Editing a nanobody against a DUF4286 family protein

The target, a DUF4286 family protein from Phycisphaerales: MSAQGPISLTVSPVAYTVIAETANSDSARAFSDWLLNGHIADVIRAGALSGSLVRIDTGDSQIYRFEVRYMFASDAAFRAYEAGPAASLRAEGIALFGPDSEHHVHFERTLGTVLNDSVRG

The starting nanobody, numbered sequentially like the target: QVQLVESGGGLVQPGGSLRLSCAASGFTFSDSNLNWYRQVPGQGLEWVTSISIDGITTYADSVKGRFTVSRDNPKSTVSLQMNSLKPEDTGVYYCMATELKGVMSDHWGQGTQVTVSS

All structures and binding effects described here were computed, and none was measured.

The first design made the nanobody edits Asn33→Arg + Ser50→Asn + Lys101→Asp. Asn33 in CDR1 had hydrogen-bonded to the target's Glu82, while Ser50 in CDR2 grazed its Ala83 and Ala87, and Lys101 in CDR3 its Leu111. Computed binding went down sharply, and no reliable complex emerged. Arginine complements glutamate in charge but may have been too long here.

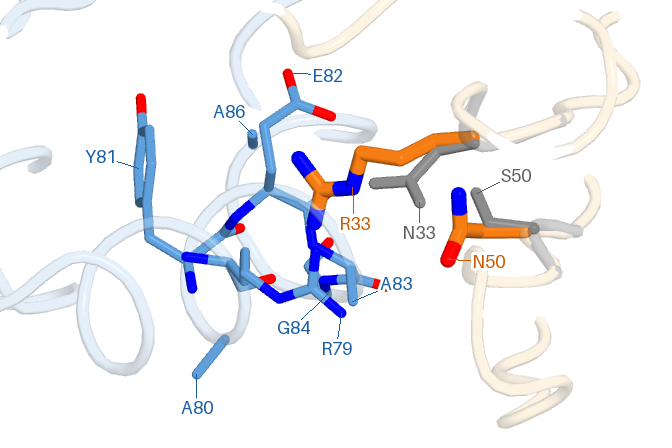
Asn33→Arg and Ser50→Asn overlaid on the starting pose near target Glu82 and Ala83, with old side chains gray, new ones orange and target residues blue. In every panel, a dashed line is a polar contact in that particular model; some don't hold up in repeat predictions, and the text doesn't count them.

Asn35→Glu + Ser50→Thr changed two residues that lightly touched the target's Ala87, with Asn35 also near its Arg90. The pair was computed to be unfavorable. Glu35 formed a salt bridge with Arg90, but the nanobody's Tyr37 lost its hydrogen bond to the Ala87 backbone and its Trp47 left target Ser88. The bridge may not have repaid those framework losses.

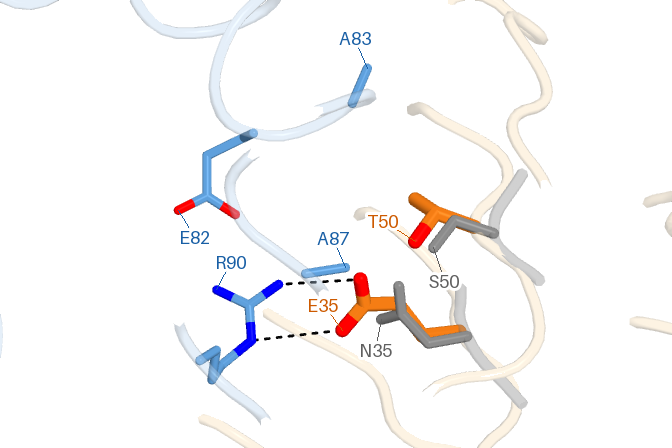
Ser50→Thr and Asn35→Glu with target Glu82, Ala83, Ala87 and Arg90.

Next came Ile53→Leu + Thr98→Val + Val103→Ile. Ile53 had rested on the target's Arg79, and the two CDR3 residues only brushed the target, Thr98 at Glu82, Arg90 and Arg109, and Val103 at Arg109 and Thr110. Computed binding went up, making this the working design. Val98 packed against Glu82, while Leu53 and Ile103 made only faint contact. Swapping a hydroxyl for a methyl at 98 plausibly improved the fit, though no edit was isolated and the nanobody's Asp106 lost its salt bridge to Arg90.

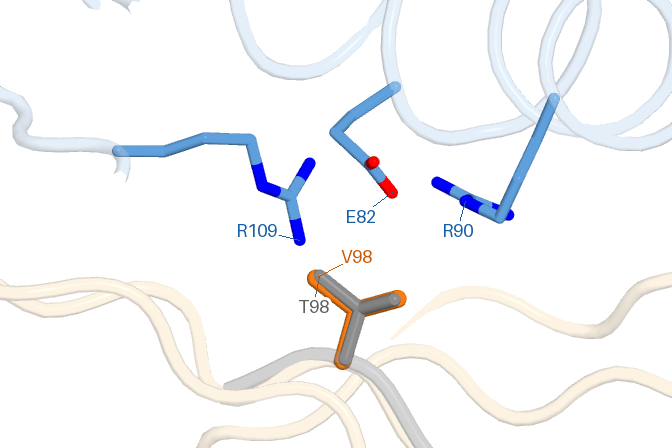
Thr98→Val with target Glu82, Arg90 and Arg109.

In Thr58→Asn + Lys101→Gly, the CDR2 threonine had hydrogen-bonded to the target's Ala83 backbone and packed on its Gly84, and the lysine had skimmed its Leu111. These edits were computed to be favorable and joined the working design. Asn58 kept the hydrogen bond without the packing. No new contact explained the gain, but glycine may have let CDR3 bend more easily.

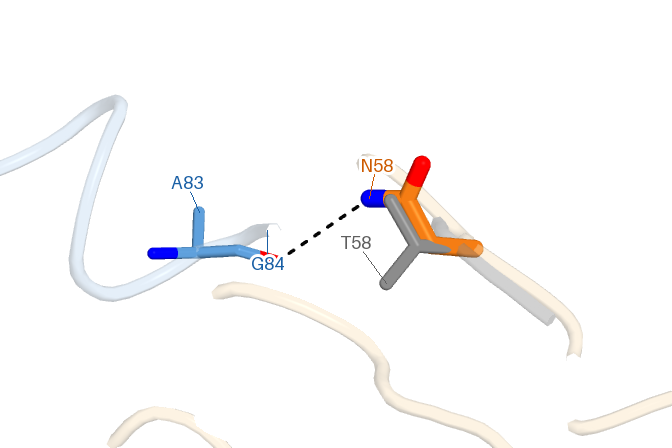
Thr58→Asn with target Ala83 and Gly84.

Asn33→Lys + Asn58→Tyr + Met96→Asp replaced the hydrogen-bond partners of the target's Glu82 and Ala83, and a CDR3 methionine lying against its Arg90. The combination was computed to be strongly unfavorable, leaving the binding pose uncertain. Both new charges had opposite charges nearby, but that probably could not make up for disturbing three fitted contacts.

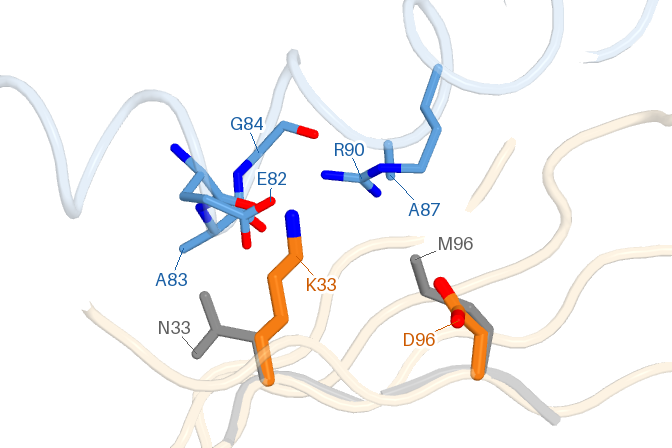
Asn33→Lys and Met96→Asp overlaid on the working design's pose, with target Glu82, Ala87 and Arg90.

Ser52→Val + Gly101→Val put branched side chains where small residues had lightly met the target's Ala83 and Leu111, respectively. Computed binding dropped steeply. Val52 packed on Ala83, and Val101 found no lasting partner. The contacts did not account for the drop, although valine could have restricted the backbone at either site.

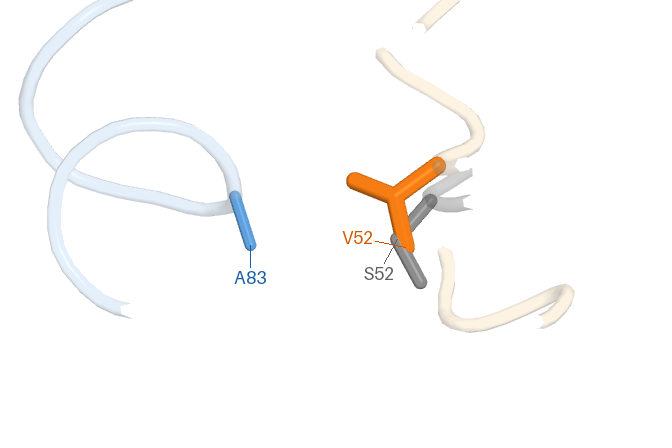
Ser52→Val with target Ala83.

The following design was Leu53→Ile + Met104→Glu. Leu53 had grazed the target's Arg79, whereas Met104 in CDR3 packed on its Tyr16, Phe78 and Arg109 and shared a backbone hydrogen bond with Arg109. Computed binding went down. Ile53 lost contact, and Glu104 gained salt bridges to Arg90 and Arg109 and a hydrogen bond to Tyr16. However, it left Phe78 and sat near the like-charged Glu82, and the nanobody's Tyr37 and Met96 lost their hold on Arg90. This partly aromatic site seemed to prefer a nonpolar occupant.

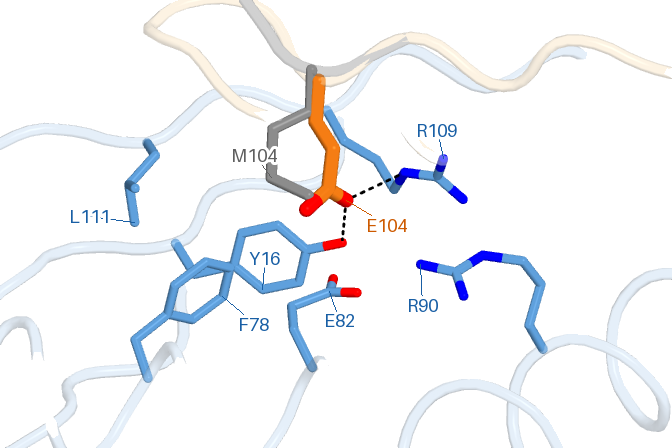
Met104→Glu with target Tyr16, Phe78, Glu82, Arg90 and Arg109.

Gly101→Asn + Gly102→Ser + Asp106→Val altered two glycines beside the target's Leu111, the second bonded to it backbone to backbone, and an aspartate salt-bridged to its Arg109. The set was computed to be highly unfavorable, and the nanobody could not be placed reliably. Losing the charge pair, stiffening the loop, or both could have been responsible.

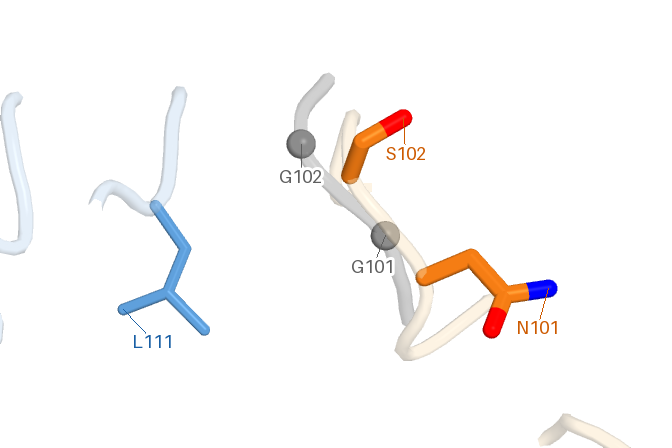
Gly102→Ser and Gly101→Asn overlaid on the working design's pose beside target Leu111.

With Gly101→Phe + Met104→Arg, large side chains replaced the glycine near the target's Leu111 and the methionine on its Tyr16, Phe78 and Arg109. Computed binding fell a long way, with no dependable pose. Arginine would have brought a positive charge close to Arg109, a possible source of repulsion.

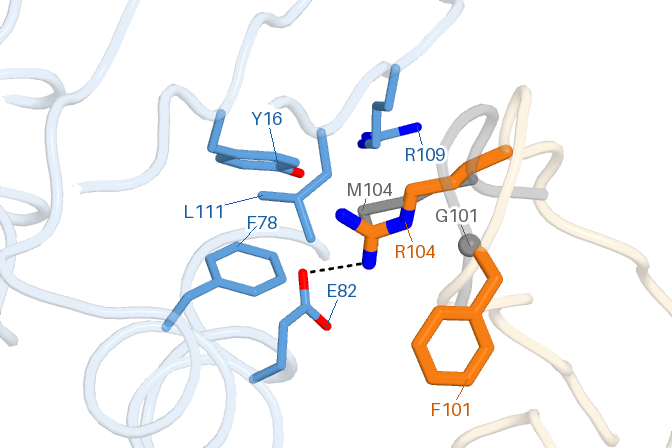
Met104→Arg and Gly101→Phe with target Tyr16, Phe78, Arg109 and Leu111.

Asn33→Leu + Gly101→Arg + Ser105→Asp changed the hydrogen-bond donor to the target's Glu82 and two residues at the fringes of its Leu111 and Arg109. This was computed to be very unfavorable, and no convincing complex formed. Leucine's side chain cannot donate a hydrogen bond. All three replacements of Asn33 had now accompanied large losses, though always alongside other edits.

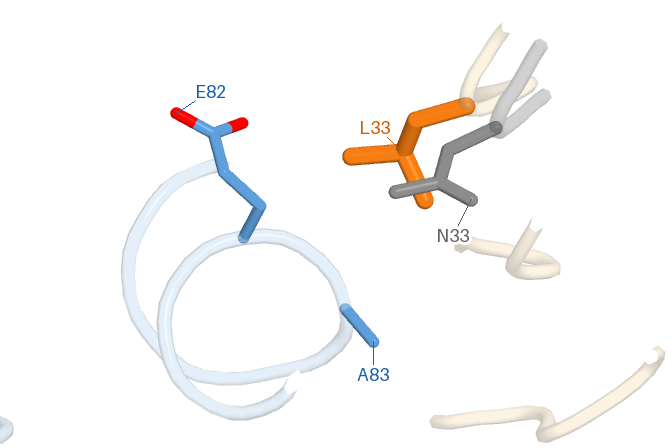
Asn33→Leu with target Glu82 and Ala83.

In Val98→Gln + Ile103→Asn, amides replaced the valine packed on the target's Glu82 and the isoleucine brushing its Arg109 and Thr110. Computed binding went far down, and the pose was unresolved. Both old residues favor an extended backbone, so the edits may have cost CDR3 shape as well as packing.

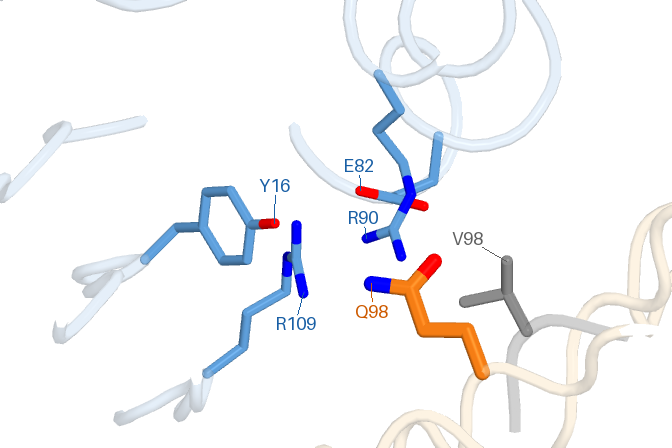
Val98→Gln with target Tyr16, Glu82, Arg90 and Arg109.

Met96→Asp + Met104→Trp exchanged one methionine on the target's Arg90 and another on its Tyr16, Phe78 and Arg109. A large decline in computed binding followed. Asp96 made a salt bridge with Arg90, but Trp104 missed Phe78. The backbone bonds from nanobody residues 102 and 104 disappeared, as did the Asn33 bond to target Glu82. The bulky indole may have pried CDR3 off the target's strand.

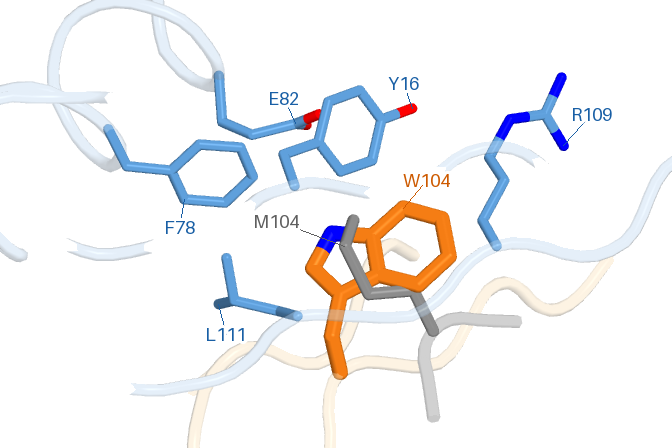
Met104→Trp with target Tyr16, Phe78, Arg109 and Leu111.

Leu100→Tyr + Gly101→Tyr + Gly102→Gln rewrote a CDR3 stretch that skimmed the target's Arg79 and Glu82 and held its Leu111 through the Gly102 backbone. It was computed to be markedly unfavorable. Tyr100 hydrogen-bonded to target Asp75 and Tyr101 to Arg79, but Gln102 lost contact and the nanobody's Met104 left target Tyr16. The loop apparently traded its anchorage on the strand for less useful contacts.

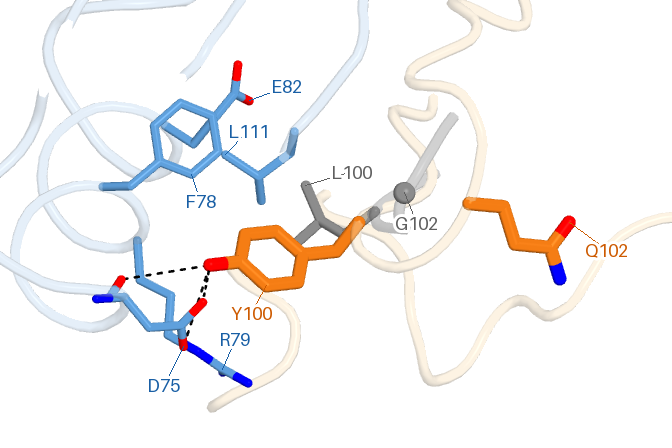
Leu100→Tyr and Gly102→Gln with target Asp75, Arg79, Glu82 and Leu111.

Val98→Ala + Ile103→Val + Ser105→Pro trimmed the residue packed on the target's Glu82 and changed two that glanced off its Arg109. Computed binding declined. Ala98 hardly reached Glu82, Pro105 had no stable contact, and the nanobody's Asn33 and Tyr37 lost hydrogen bonds to target Glu82 and Arg90. Alanine probably underfilled the site, and proline may have distorted the neighboring backbone.

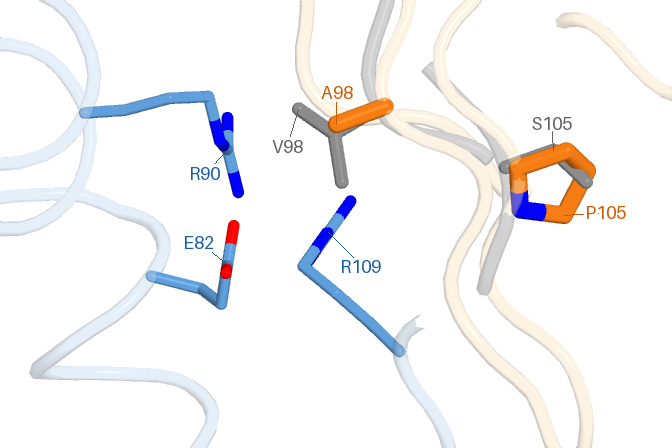
Val98→Ala and Ser105→Pro with target Glu82, Arg90 and Arg109.

Ser52→Ile + Val98→Ile enlarged a residue grazing the target's Ala83 and one resting on its Glu82. The two edits were computed to be strongly unfavorable. Ile52 packed on Ala83, but Ile98 touched Glu82 only lightly and the nanobody's Trp47 came off target Ser88. As with valine earlier, a branched residue at 52 accompanied a large loss, suggesting little room against this helix.

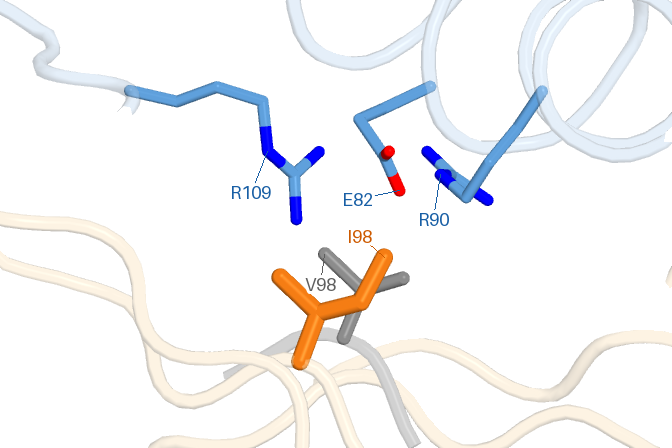
Val98→Ile with target Glu82, Arg90 and Arg109.

Leu34→Met + Asp106→Ser paired a CDR1 position lacking steady target contact with the aspartate bridged to the target's Arg109. Computed binding plunged, and no trustworthy pose was found. This second removal of Asp106 suggested that the salt bridge mattered, although Met34 could also have disturbed the nanobody's core.

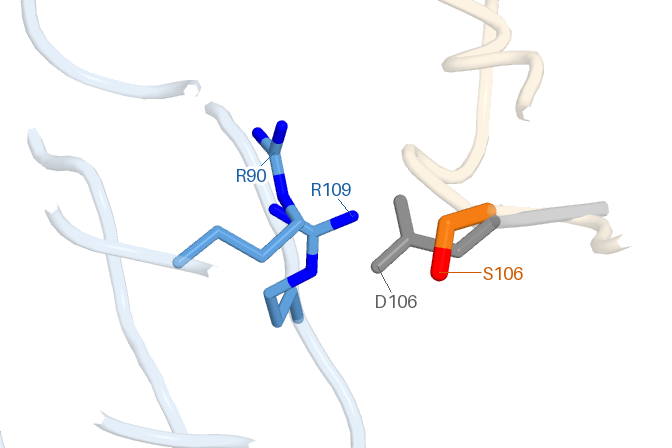
Asp106→Ser overlaid on the working design's pose, with target Arg90 and Arg109.

Asp31→Arg + Asp54→Glu changed CDR1 and CDR2 residues that had no persistent target contact in the working design. Computed binding stayed about level, and the edits were not kept. Arg31 remained without a partner, while the longer Glu54 reached the target's Arg79. A salt bridge at the rim, probably exposed to water, seemed to be worth little.

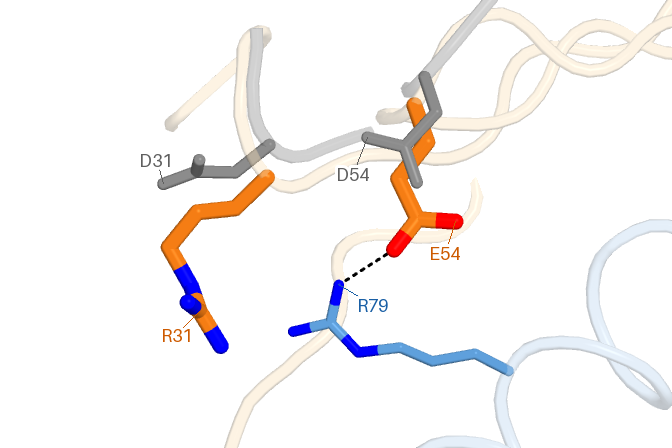
Asp54→Glu and Asp31→Arg with target Arg79.

Met104→Ile + Ser105→Lys replaced the methionine on the target's Tyr16, Phe78 and Arg109 and the serine just touching Arg109. Computed binding rose, and this became the working design. Ile104 kept all three packing partners and the backbone bond, and added target Leu111. Lys105 made no steady contact. Isoleucine's compact, strand-favoring shape was the likelier cause, though it was not tested alone.

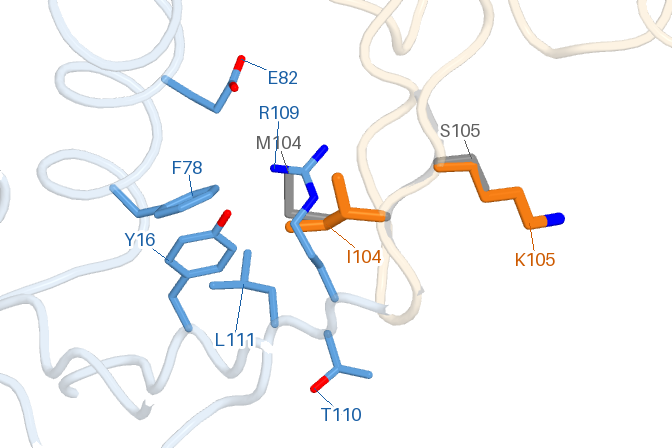
Met104→Ile and Ser105→Lys with target Tyr16, Phe78, Arg109 and Leu111.

Ser50→Asn + Val98→Phe enlarged the serine near the target's Ala83 and Ala87 and the valine on its Glu82. The pair was computed to be unfavorable. Asn50 hydrogen-bonded to the Ala83 backbone, and Phe98 packed on target Glu82, Arg90 and Arg109. The added contacts did not explain the decline, though the ring may have crowded those charged side chains.

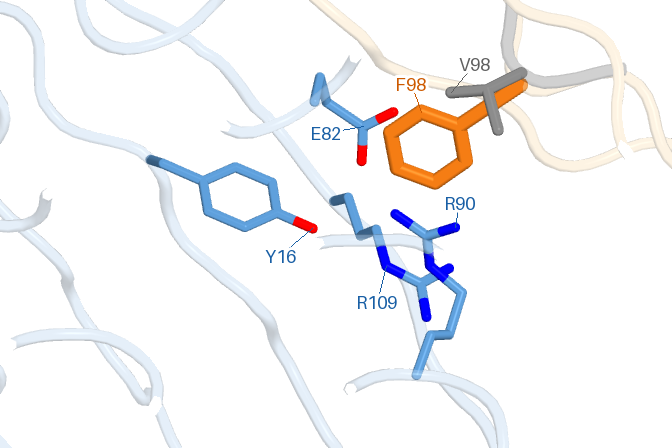
Val98→Phe with target Tyr16, Glu82, Arg90 and Arg109.

The best design carried Ile53→Leu + Thr58→Asn + Thr98→Val + Lys101→Gly + Val103→Ile + Met104→Ile + Ser105→Lys. Its computed binding was far above that of the start, and its interface was confidently predicted.

Its sequence: QVQLVESGGGLVQPGGSLRLSCAASGFTFSDSNLNWYRQVPGQGLEWVTSISLDGITNYADSVKGRFTVSRDNPKSTVSLQMNSLKPEDTGVYYCMAVELGGIIKDHWGQGTQVTVSS

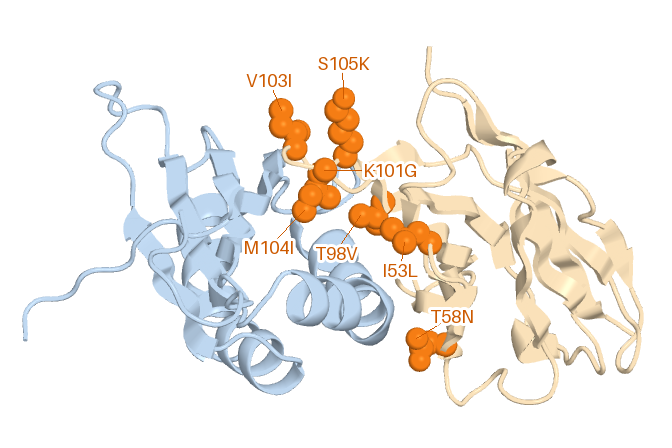
The whole final complex, with the target pale blue, the nanobody pale orange and side chains that differ from the start as orange spheres.

Along the target's strand, the predictions favored a CDR3 that made backbone hydrogen bonds from Gly102 to target Leu111 and from position 104 to target Arg109. They favored glycine at 101, an acidic residue at 106 to pair with Arg109, and a medium-sized nonpolar side chain at 104, best represented by isoleucine, against the target's Tyr16, Phe78, Arg109 and Leu111.

On the helical surface, they favored the nanobody's Asn33 and Val98 against target Glu82, a small Ser52 and a hydrogen-bonding Asn58 at target Ala83, and Met96 on target Arg90. Its framework supplied the rest, with Tyr37 hydrogen-bonding to target Ala87 and Arg90, Trp47 covering target Ala87 and Ser88, and Leu45 and Trp108 meeting target Ile94.

The predictions disfavored designs with charge or great bulk at 104, branched residues at 52, larger residues replacing the loop glycines, or substitutions of Asn33, Val98 or Asp106. Since edits always came in groups, these preferences are inferences. No design that gained a salt bridge improved computed binding, so the predictions favored close fit and preserved hydrogen bonds over added charge pairs.